Reading a minibinder's interface with a GntR family regulator

The surface this binder covers is a patch of helices with strands and loops alongside, where small, nonpolar side chains lie among polar and positively charged ones. It belongs to a GntR family transcriptional regulator from Actinomycetes, and the binder is a helical minibinder of 94 residues.

The target sequence, which may be one domain of the protein: MSFLEDGGPIFAQIADELANQIADGTVGEGERVASSNELASFYRVNPATAARSLTVLADEGLVEKRRGVGMFVAQGARERLVLARRRRFAERYVRPLTVEAARLGIGRDELLDLVREELDSAEVTAGPAGGAA

The starting binder: PSRRHRRVRREASRFFRRLADENEPYASEENARDHPAFVESFLELLREARSIEELVEAFKGLVEALIIVADNLDEEQEEEVRRRGRRFLRRLLR

Folding the sequences together gives this model.
């Protein structure tokens, strides 16, 4: 696993990855989140960095401590996370997309075609419920 | 860093180590085994702060991380650890 040098602090990058797993259902509501020691081993970071990443999730209400047992995905965490991310989608992804398109001279119609193509590809790979090939 | 920044960092590190030592009995067996390594790693994160503002934010986050490592604390004990950290920062930054 490698971290981005300009992607912010390592603990925040780990927290973002764990949040992605909650958002996509990889770690479900009520399930145990990896401990500080397990995260440190997996990401090859010092234990304090791993513990700090868990504080980010806890501060956002995505995980909660069960005394002496561990950290667990909070009730309603996935729904709250997805809703919050949807509210910020344009700022985080669309605006940077249009800025880079302008920088590269990609016009409106070409950009829309590129997005359409990617959406068509994603629907094939992700599949609707019940699966498309 | 300024003389004030170095003093604040030194005082915060000393207080945090004391706080961590006092709460070691509340670490589960898994966390207690590595408690000294956790403490040293926490102190290293404080030393990495490049301003008093960064140091204060790091300190607050590390208090929360200590609460995670001292995983047998109950809610009242967790809040007491937080209160001690807040009181210390207020006194330190006056």
């Amino acid at each position: 696993m490698s971290f981005l040098e300009d992607g912010g602090p390592i603990f925040a990058q780990i927290a973002d990855e764990l949040a992605n797993q909650i958002a996509d259902g990889t770690v479900g509501e009520g399930e145990r989140v990896a401990s500080s020691n397990e995260l440190a081993s997996f990401y090859r970071v010092n234990p304090a960095t791993a513990a700090r990443s868990l504080t980010v999730l806890a501060d956002e209400g995505l995980v909660e401590k069960r005394r002496g047992v561990g950290m667990f995905v909070a009730q309603g965490a996935r729904e709250r996370l997805v809703l919050a991310r949807r509210r910020r989608f344009a700022e985080r992804y669309v605006r940077p997309l249009t800025v880079e398109a302008a920088r590269l001279g990609i016009g409106r119609d070409e950009l829309l075609d590129l997005v359409r193509e990617e959406l068509d590809s994603a629907e094939v790979t992700a599949g609707p419920a019940g699966g498309a090939a | 860093p300024s003389r004030r920044h170095r003093r604040v960092r030194r005082e915060a590190s000393r207080f945090f180590r004391r706080l961590a030592d006092e709460n070691e009995p509340y670490a589960s067996e898994e966390n207690a085994r590595d408690h000294p390594a956790f403490v040293e790693s926490f102190l290293e994160l404080l030393r990495e702060a490049r301003s008093i503002e960064e140091l204060v934010e790091a300190f607050k986050g590390l208090v929360e991380a200590l609460i995670i490592v001292a995983d047998n604390l109950d809610e009242e004990q967790e809040e007491e650890v937080r209160r001690r950290g807040r009181r210390f920062l207020r006194r330190l930054l006056r």

All structures and outcomes here are computed, so a change in binding is a prediction and never a measurement. Each mutant is made from the best design so far and compared with it. Target residues are always identified as the target's, and all others belong to the binder.

True or false: with L73Y+D74W, the binder no longer binds as well as the starting design? True, it is predicted to bind less well. In the loop before helix 4, the L73 backbone hydrogen-bonds to target K65 and D74 rests against target R67. Two large aromatics may be hard to fit here, and a negative charge beside the arginine is lost, but the mutant cannot be placed reliably enough to tell.

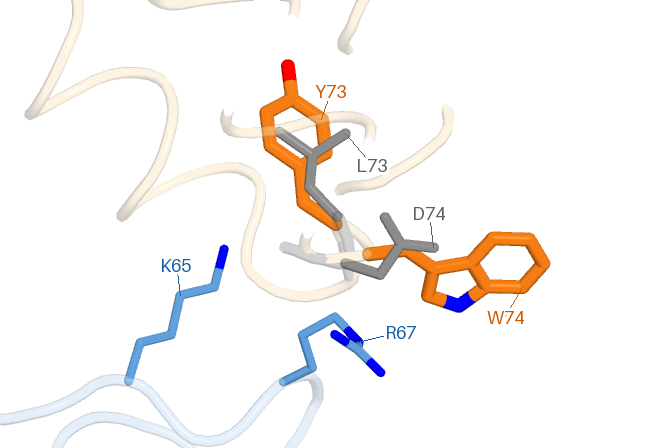
L73Y+D74W near target K65 and R67, with old side chains in gray, new ones in orange and target residues in blue. The close-ups each come from a single predicted structure, whose polar contacts are dashed; the description keeps to bonds found in a majority of the models.

Does binding get worse or better with R14D+S41Y? Worse, the prediction says. R14, on helix 1, has no lasting contact with the target, while S41, on helix 2, sits against target N46 and A48. The mutant's position is uncertain. A tyrosine may overfill the serine's space, though the charge reversal could also contribute.

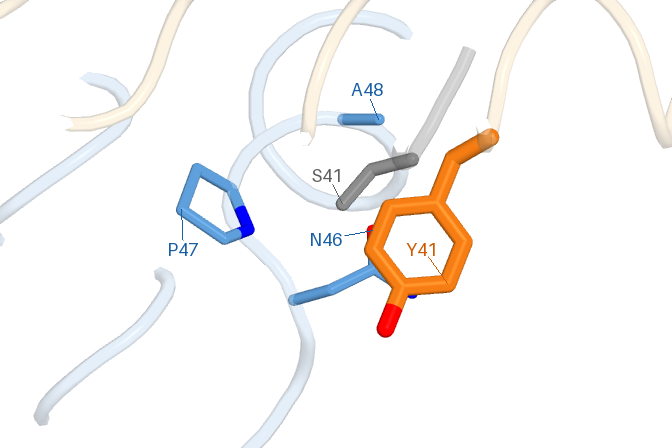
S41Y beside target N46, P47 and A48.

Any binding penalty from D34E+E78P? Yes, a predicted penalty. D34, on helix 2, only grazes target N37, whereas E78, on helix 4, forms a salt bridge with target K65. No dependable bound structure emerges. Proline is the likelier culprit, since it removes the charge and tends to disrupt helices.

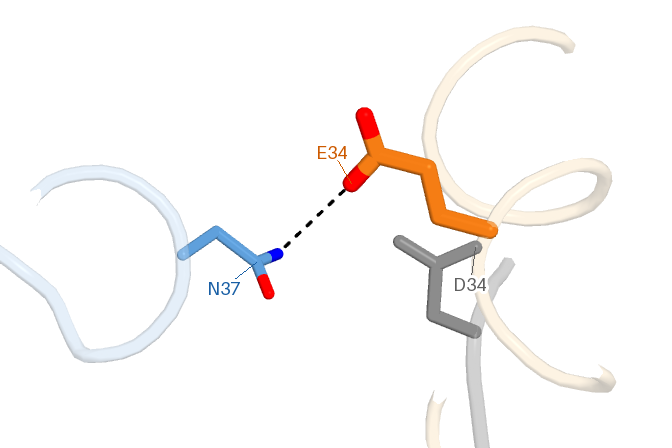
D34E next to target N37.

True or false: D34N+I67F leaves the binder holding on less well than the start? False, predicted binding improves, and this becomes the best design so far. Position 34 still only brushes target N37, as position 67 on helix 3 does target K65.

The differences lie nearby. E30 gains a hydrogen bond to target N37, A65 meets target R52 and I68 meets target A51, while F38 loses its packing against target N37. Helix 3 may be seating more closely, but neither edit can be credited alone.

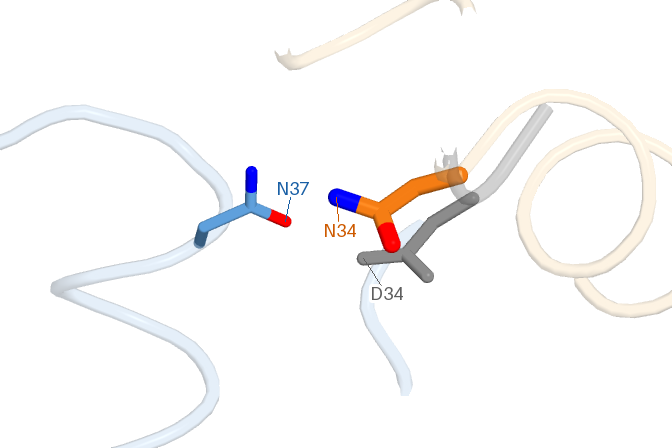
D34N next to target N37.

Is binding worse or better with F42A+D71E? Better, by the prediction, and both edits are carried forward. Shrinking F42 on helix 2 gives up most of its contact with target A48, while neighboring S41 trades packing against that alanine for a hydrogen bond to its backbone. In the loop, E71 keeps the backbone-to-backbone hydrogen bond with target G68 and also leans against it. Removing the ring may let helix 2 settle, although the edits are not tested separately.

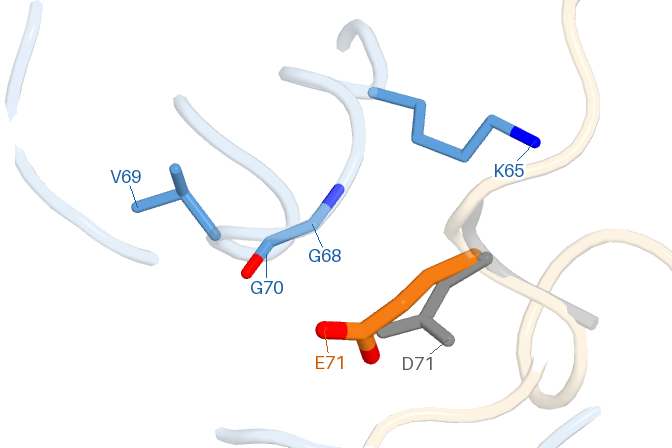
D71E with target K65, G68, V69 and G70.

Does L62A+E71D carry a binding penalty? Yes, one is predicted. L62, on helix 3, lies against target R52, and alanine no longer holds that contact. D71 keeps the backbone bond to target G68 without the extra packing. Hydrogen bonds from N31 to target N37 and from the F67 backbone to target K65 also go. Arginine has a hydrocarbon stem that suits a leucine partner, so losing the leucine plausibly matters.

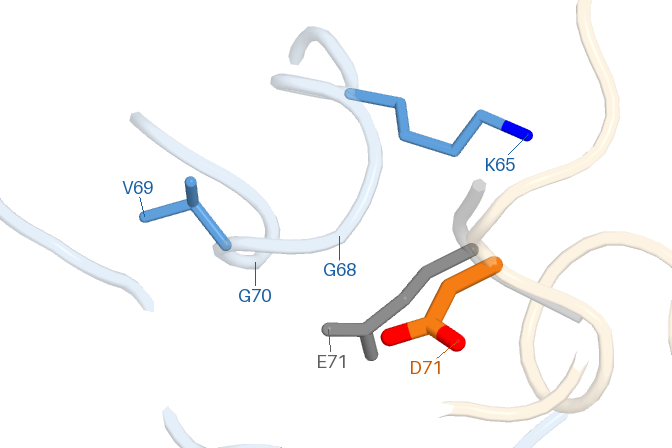
E71D with target K65, G68, V69 and G70.

True or false: with E71D+R87E, binding falls short of the best design so far? False, it is predicted to be stronger, and the mutant takes over that role. D71 again keeps just its backbone bond to target G68. N34 now nestles against target N37 and F38 against target A51, while E30 and N31 lose their hydrogen bonds to target N37.

Position 87, on helix 4, has no steady partner on the target either way, so direct contacts cannot explain its part. Extra negative charge may suit this basic surface. Because E71D appears in both this mutant and the previous one, L62A looks like the cause of that earlier loss.

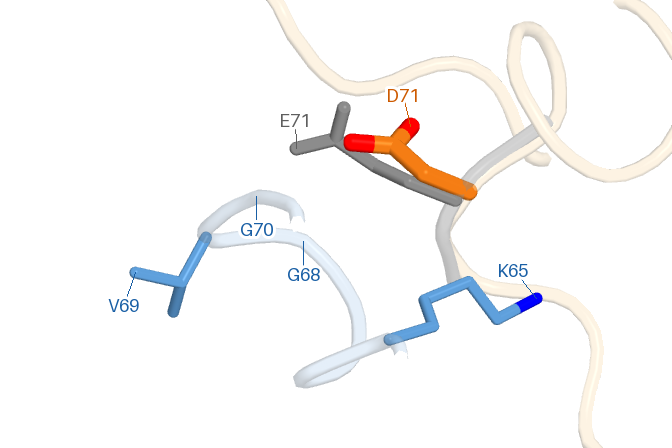
E71D alongside target K65, G68, V69 and G70.

Which way does binding go with G61N+E78R, worse or better? Far worse, as computed. G61, on helix 3, lies just within reach of target R52 and T55, where an added side chain may be awkward. E78R replaces the salt-bridge partner of target K65 with a like charge. Either could hurt, and there is no trustworthy model of the complex to decide between them.

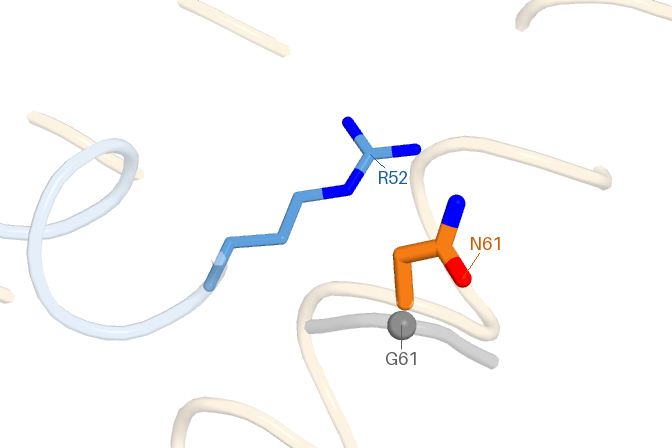
G61N near target R52.

Any cost to binding from A65L+N72G? Yes, a large predicted cost. A65, on helix 3, tucks against target A51 and R52, while the loop residue N72 only skims target R67 and G68. The mutant finds no convincing placement. Leucine probably needs more room than the alanine's site offers, and glycine may also loosen the loop.

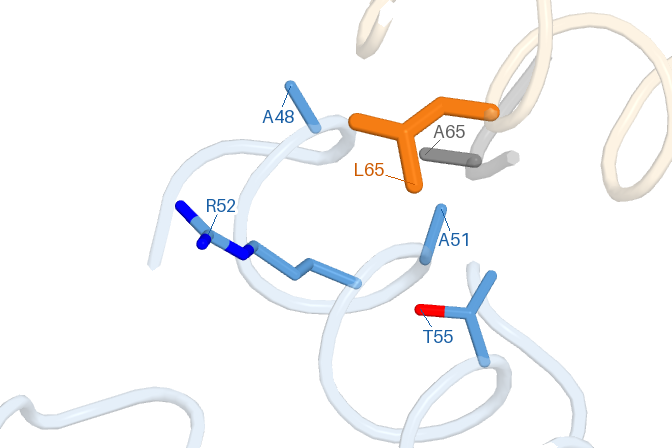
A65L among target A48, A51, R52 and T55.

True or false: E30K+A70L weakens binding? True, according to the prediction. E30, on helix 2, lightly touches target R32, S35 and N37, and the lysine lies against target V69 instead. Loop position 70 makes only glancing contact with target K65 as either residue. These contacts explain little, though a positive charge near target R32 may be unwelcome.

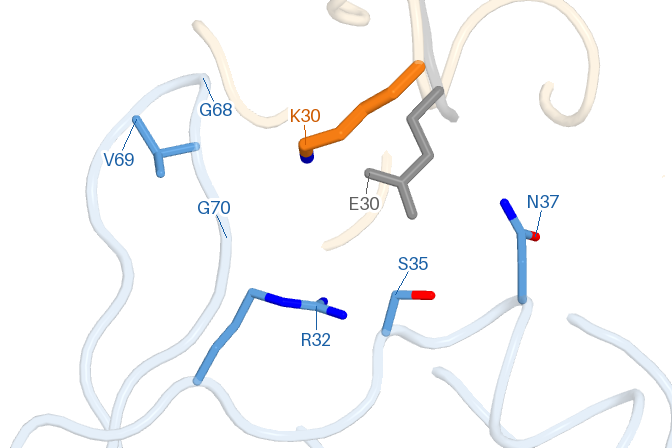
E30K with target R32, S35, N37, G68, V69 and G70.

Does L62E+A65Y make binding worse or better? It is predicted to be much worse. Both original helix 3 residues press against target R52, and A65 also meets target A51. The new contacts cannot be modelled with confidence. Another large loss with a bigger residue at 65 suggests that space is tight there, although losing L62 could contribute as well.

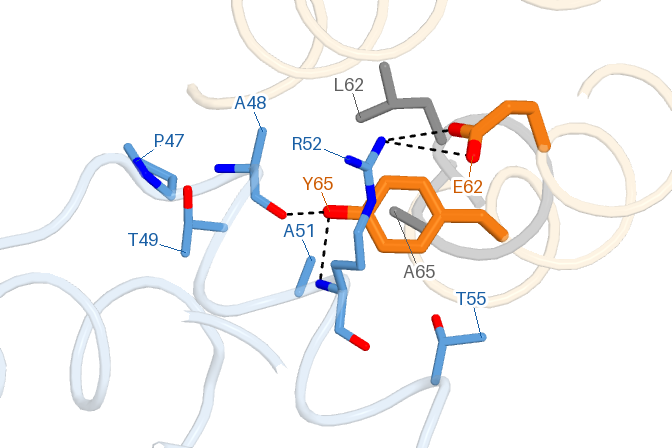
L62E+A65Y with target P47, A48, T49, A51, R52 and T55.

Is there a penalty for G61D+L62Q? Yes, modelled binding drops. D61 reaches target R52 and forms a salt bridge, but Q62 leaves that arginine and only grazes target A48. A65 also loses its packing against target R52, as does F38 against target A51. The new charge pair apparently does not make up for the lost nonpolar fit.

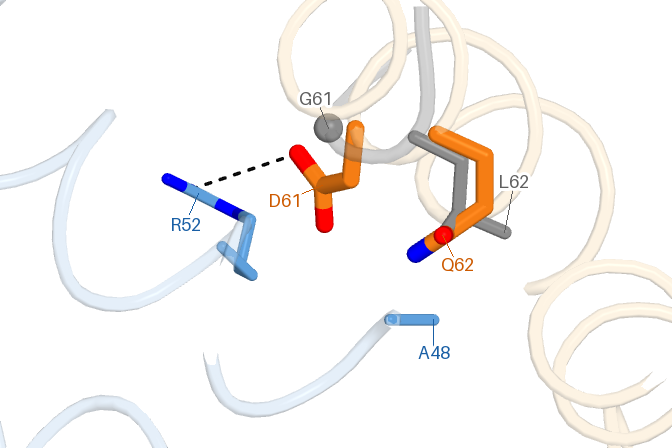
G61D+L62Q beside target A48 and R52.

True or false: with L62E+L73E, the binder no longer matches the best design so far? True, it is expected to bind far less well. E62 forms a salt bridge with target R52, and E75 gains one with target R67. Meanwhile E73 lies against target R67 and G68, giving up the backbone hydrogen bond to target K65, and D71 loses its backbone bond to target G68. A65 also slips off target R52. The loop's backbone bonds and the helix packing seem to be worth more than the added salt bridges.

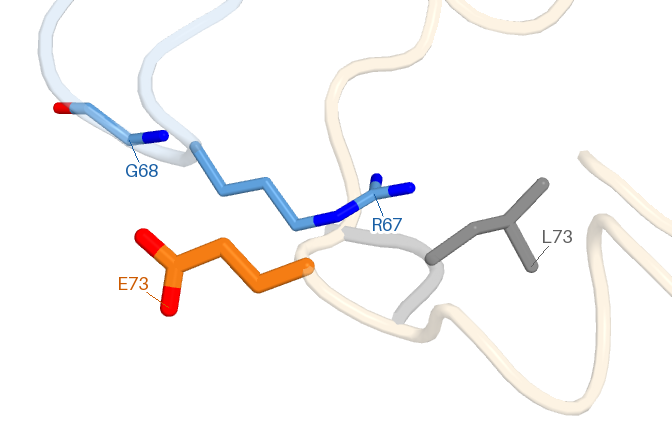
L73E near target R67 and G68, with the old binder laid onto the new pose.

Will binding be worse or better with S41N+E64L? Worse, by the computed result. N41 touches target N46 and P47 but lacks the serine's hydrogen bond to the backbone of target A48, and F38 loses its hold on target A51. On helix 3, L64 rests against target T55 as the glutamate does. That points tentatively to position 41, where a short hydroxyl side chain may have the reach the site needs.

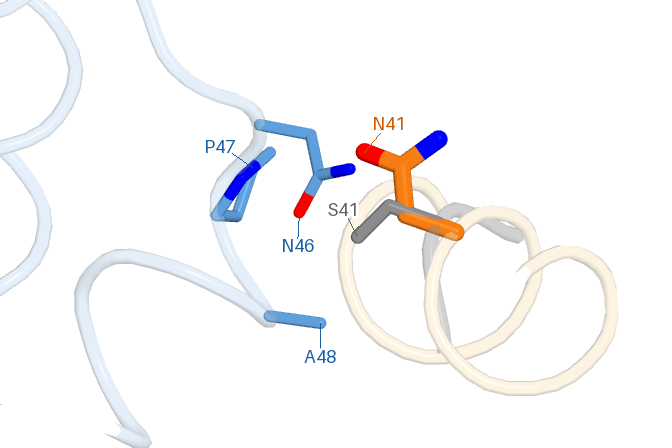
S41N beside target N46, P47 and A48.

Any binding penalty from L45F+E64M? None is predicted, and no bonus either, so the edits are not kept. L45, on helix 2, contacts target A48, and phenylalanine extends this to target F11, T49 and R52. M64 stays against target T55. Elsewhere, E30 gains a hydrogen bond to target N37 and A37 meets target P47, while N34 loses its packing against target N37. There seems to be room for a ring at 45, but wider contact need not bring a gain.

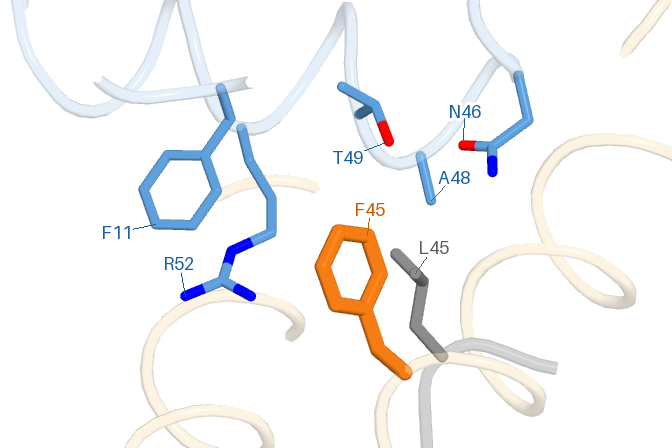
L45F among target F11, N46, A48, T49 and R52.

True or false: E57P+L62A loosens the binder's grip? True, and the predicted loss is large. E57 brushes target R52 and L62 lies against it, but neither replacement keeps a steady contact, and F38 comes away from target A51. This fits the other losses at 62, and a proline within helix 3 may add to the damage by distorting it.

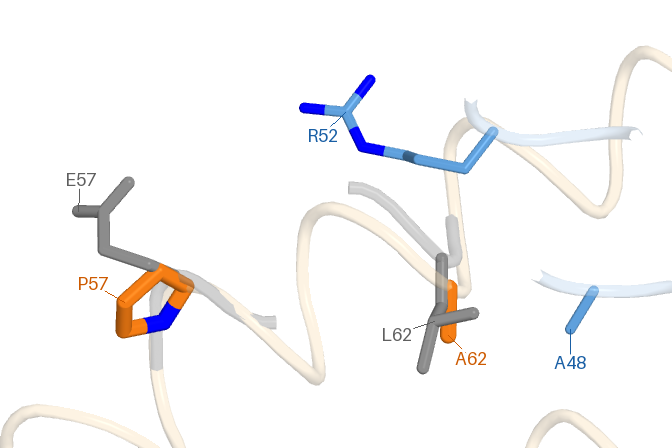
E57P+L62A near target A48 and R52.

Is N31H+A42Y worse or better for binding? Much worse, in the prediction. Both edits are on helix 2. H31 skims target S36 and N37, little more than the asparagine does. Y42 restores packing against target A48, but F38 loses its own contact there, and N34 loses both its hydrogen bond and its packing with target N37. A ring at 42 may displace the helix, which would agree with the gain from the mutant containing F42A.

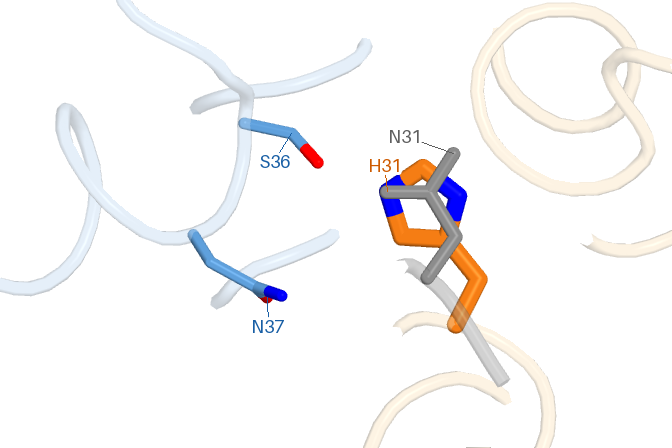
N31H next to target S36 and N37.

Does binding pay a price for E30N+I68H? Yes, a steep predicted one. Position 30 merely exchanges its faint contacts for another with target V69. I68, on helix 3, fits against target A51, L54, T55 and M71. Histidine adds a hydrogen bond to target T55 but loses target A51, while F38 leaves target P47 and S41 loses its bond to target A48. A polar ring is probably a poor match for this largely nonpolar patch.

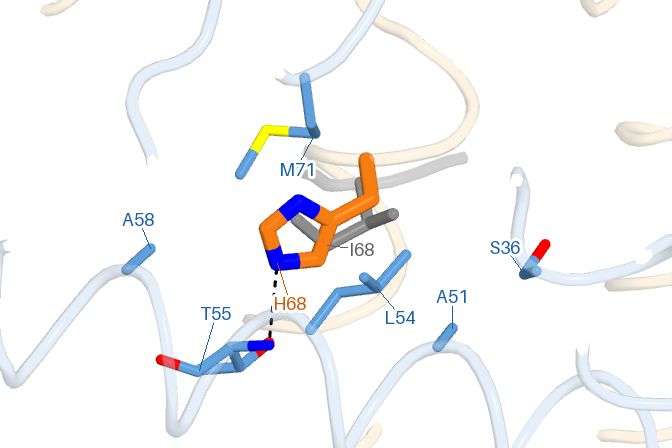
I68H among target S36, A51, L54, T55, A58 and M71.

True or false: with A58E+D74T, the binder binds less well than the best design so far? False, it is predicted to bind about as well, and the edits are not carried forward. On helix 3, E58 turns a faint contact with target R52 into a salt bridge. In the loop, T74 lies against target R67 as the aspartate does. Either both edits matter little or their effects cancel.

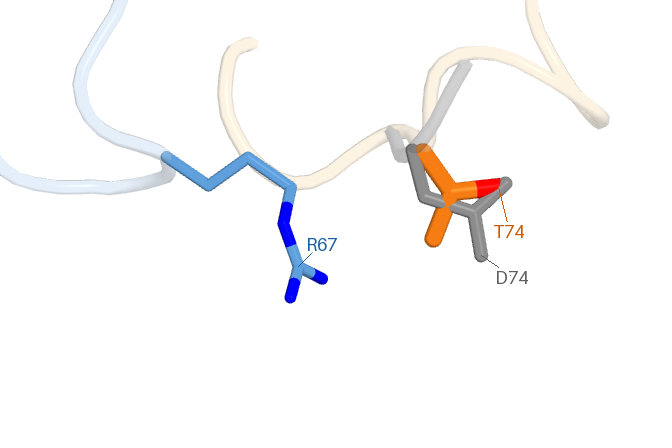
D74T beside target R67.

The best design overall comes from the E71D+R87E mutant and is predicted to bind far better than the start, with a confidently modelled interface. Since position 71 returns to aspartate, its net edits are D34N+F42A+I67F+R87E.

Its sequence: PSRRHRRVRREASRFFRRLADENEPYASEENARNHPAFVESALELLREARSIEELVEAFKGLVEALFIVADNLDEEQEEEVRRRGREFLRRLLR

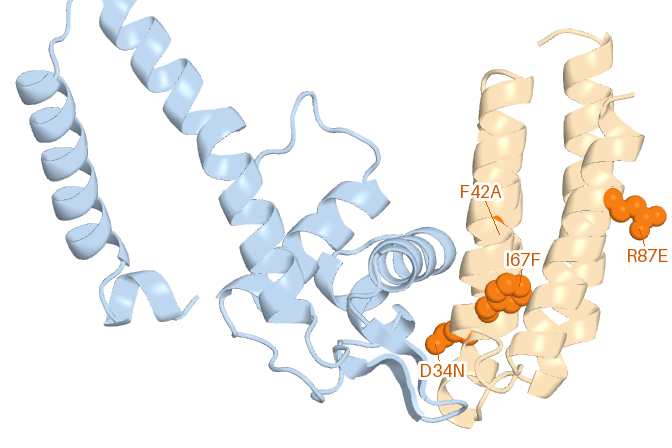
The whole final complex, with the target in pale blue, the binder in pale orange and side chains that differ from the start as orange spheres.

So what does this target want? Every mutant pairs two edits, which makes single-position lessons inferences, but the predictions favor a close nonpolar fit along helix 3. That means leucine at 62 against target R52, a small alanine at 65 against target A51 and R52, and isoleucine at 68 on the patch around target L54 and M71. Position 64, against target T55, appears to accept methionine as well as glutamate.

On helix 2, they favor N34 hydrogen-bonding to target N37, F38 lying across target P47, A48 and A51, and a small serine at 41 bonding to the backbone of target A48. Position 42 seems best kept small, while 45 can be leucine or phenylalanine. Beyond helix 3, they favor a loop that keeps the backbone bonds from position 71 to target G68 and from L73 to target K65. Aspartate or threonine at 74 can rest on target R67, and an acidic residue at 78 pairs with target K65.

The predictions argue against bulk at 41, 42 and 65, polar replacements at 62 and 68, prolines in the contacting helices, and edits that pull the loop off its backbone bonds. No mutant that adds a salt bridge to target R52 comes out ahead, so the modelled advantage lies with preserving the packing around that arginine.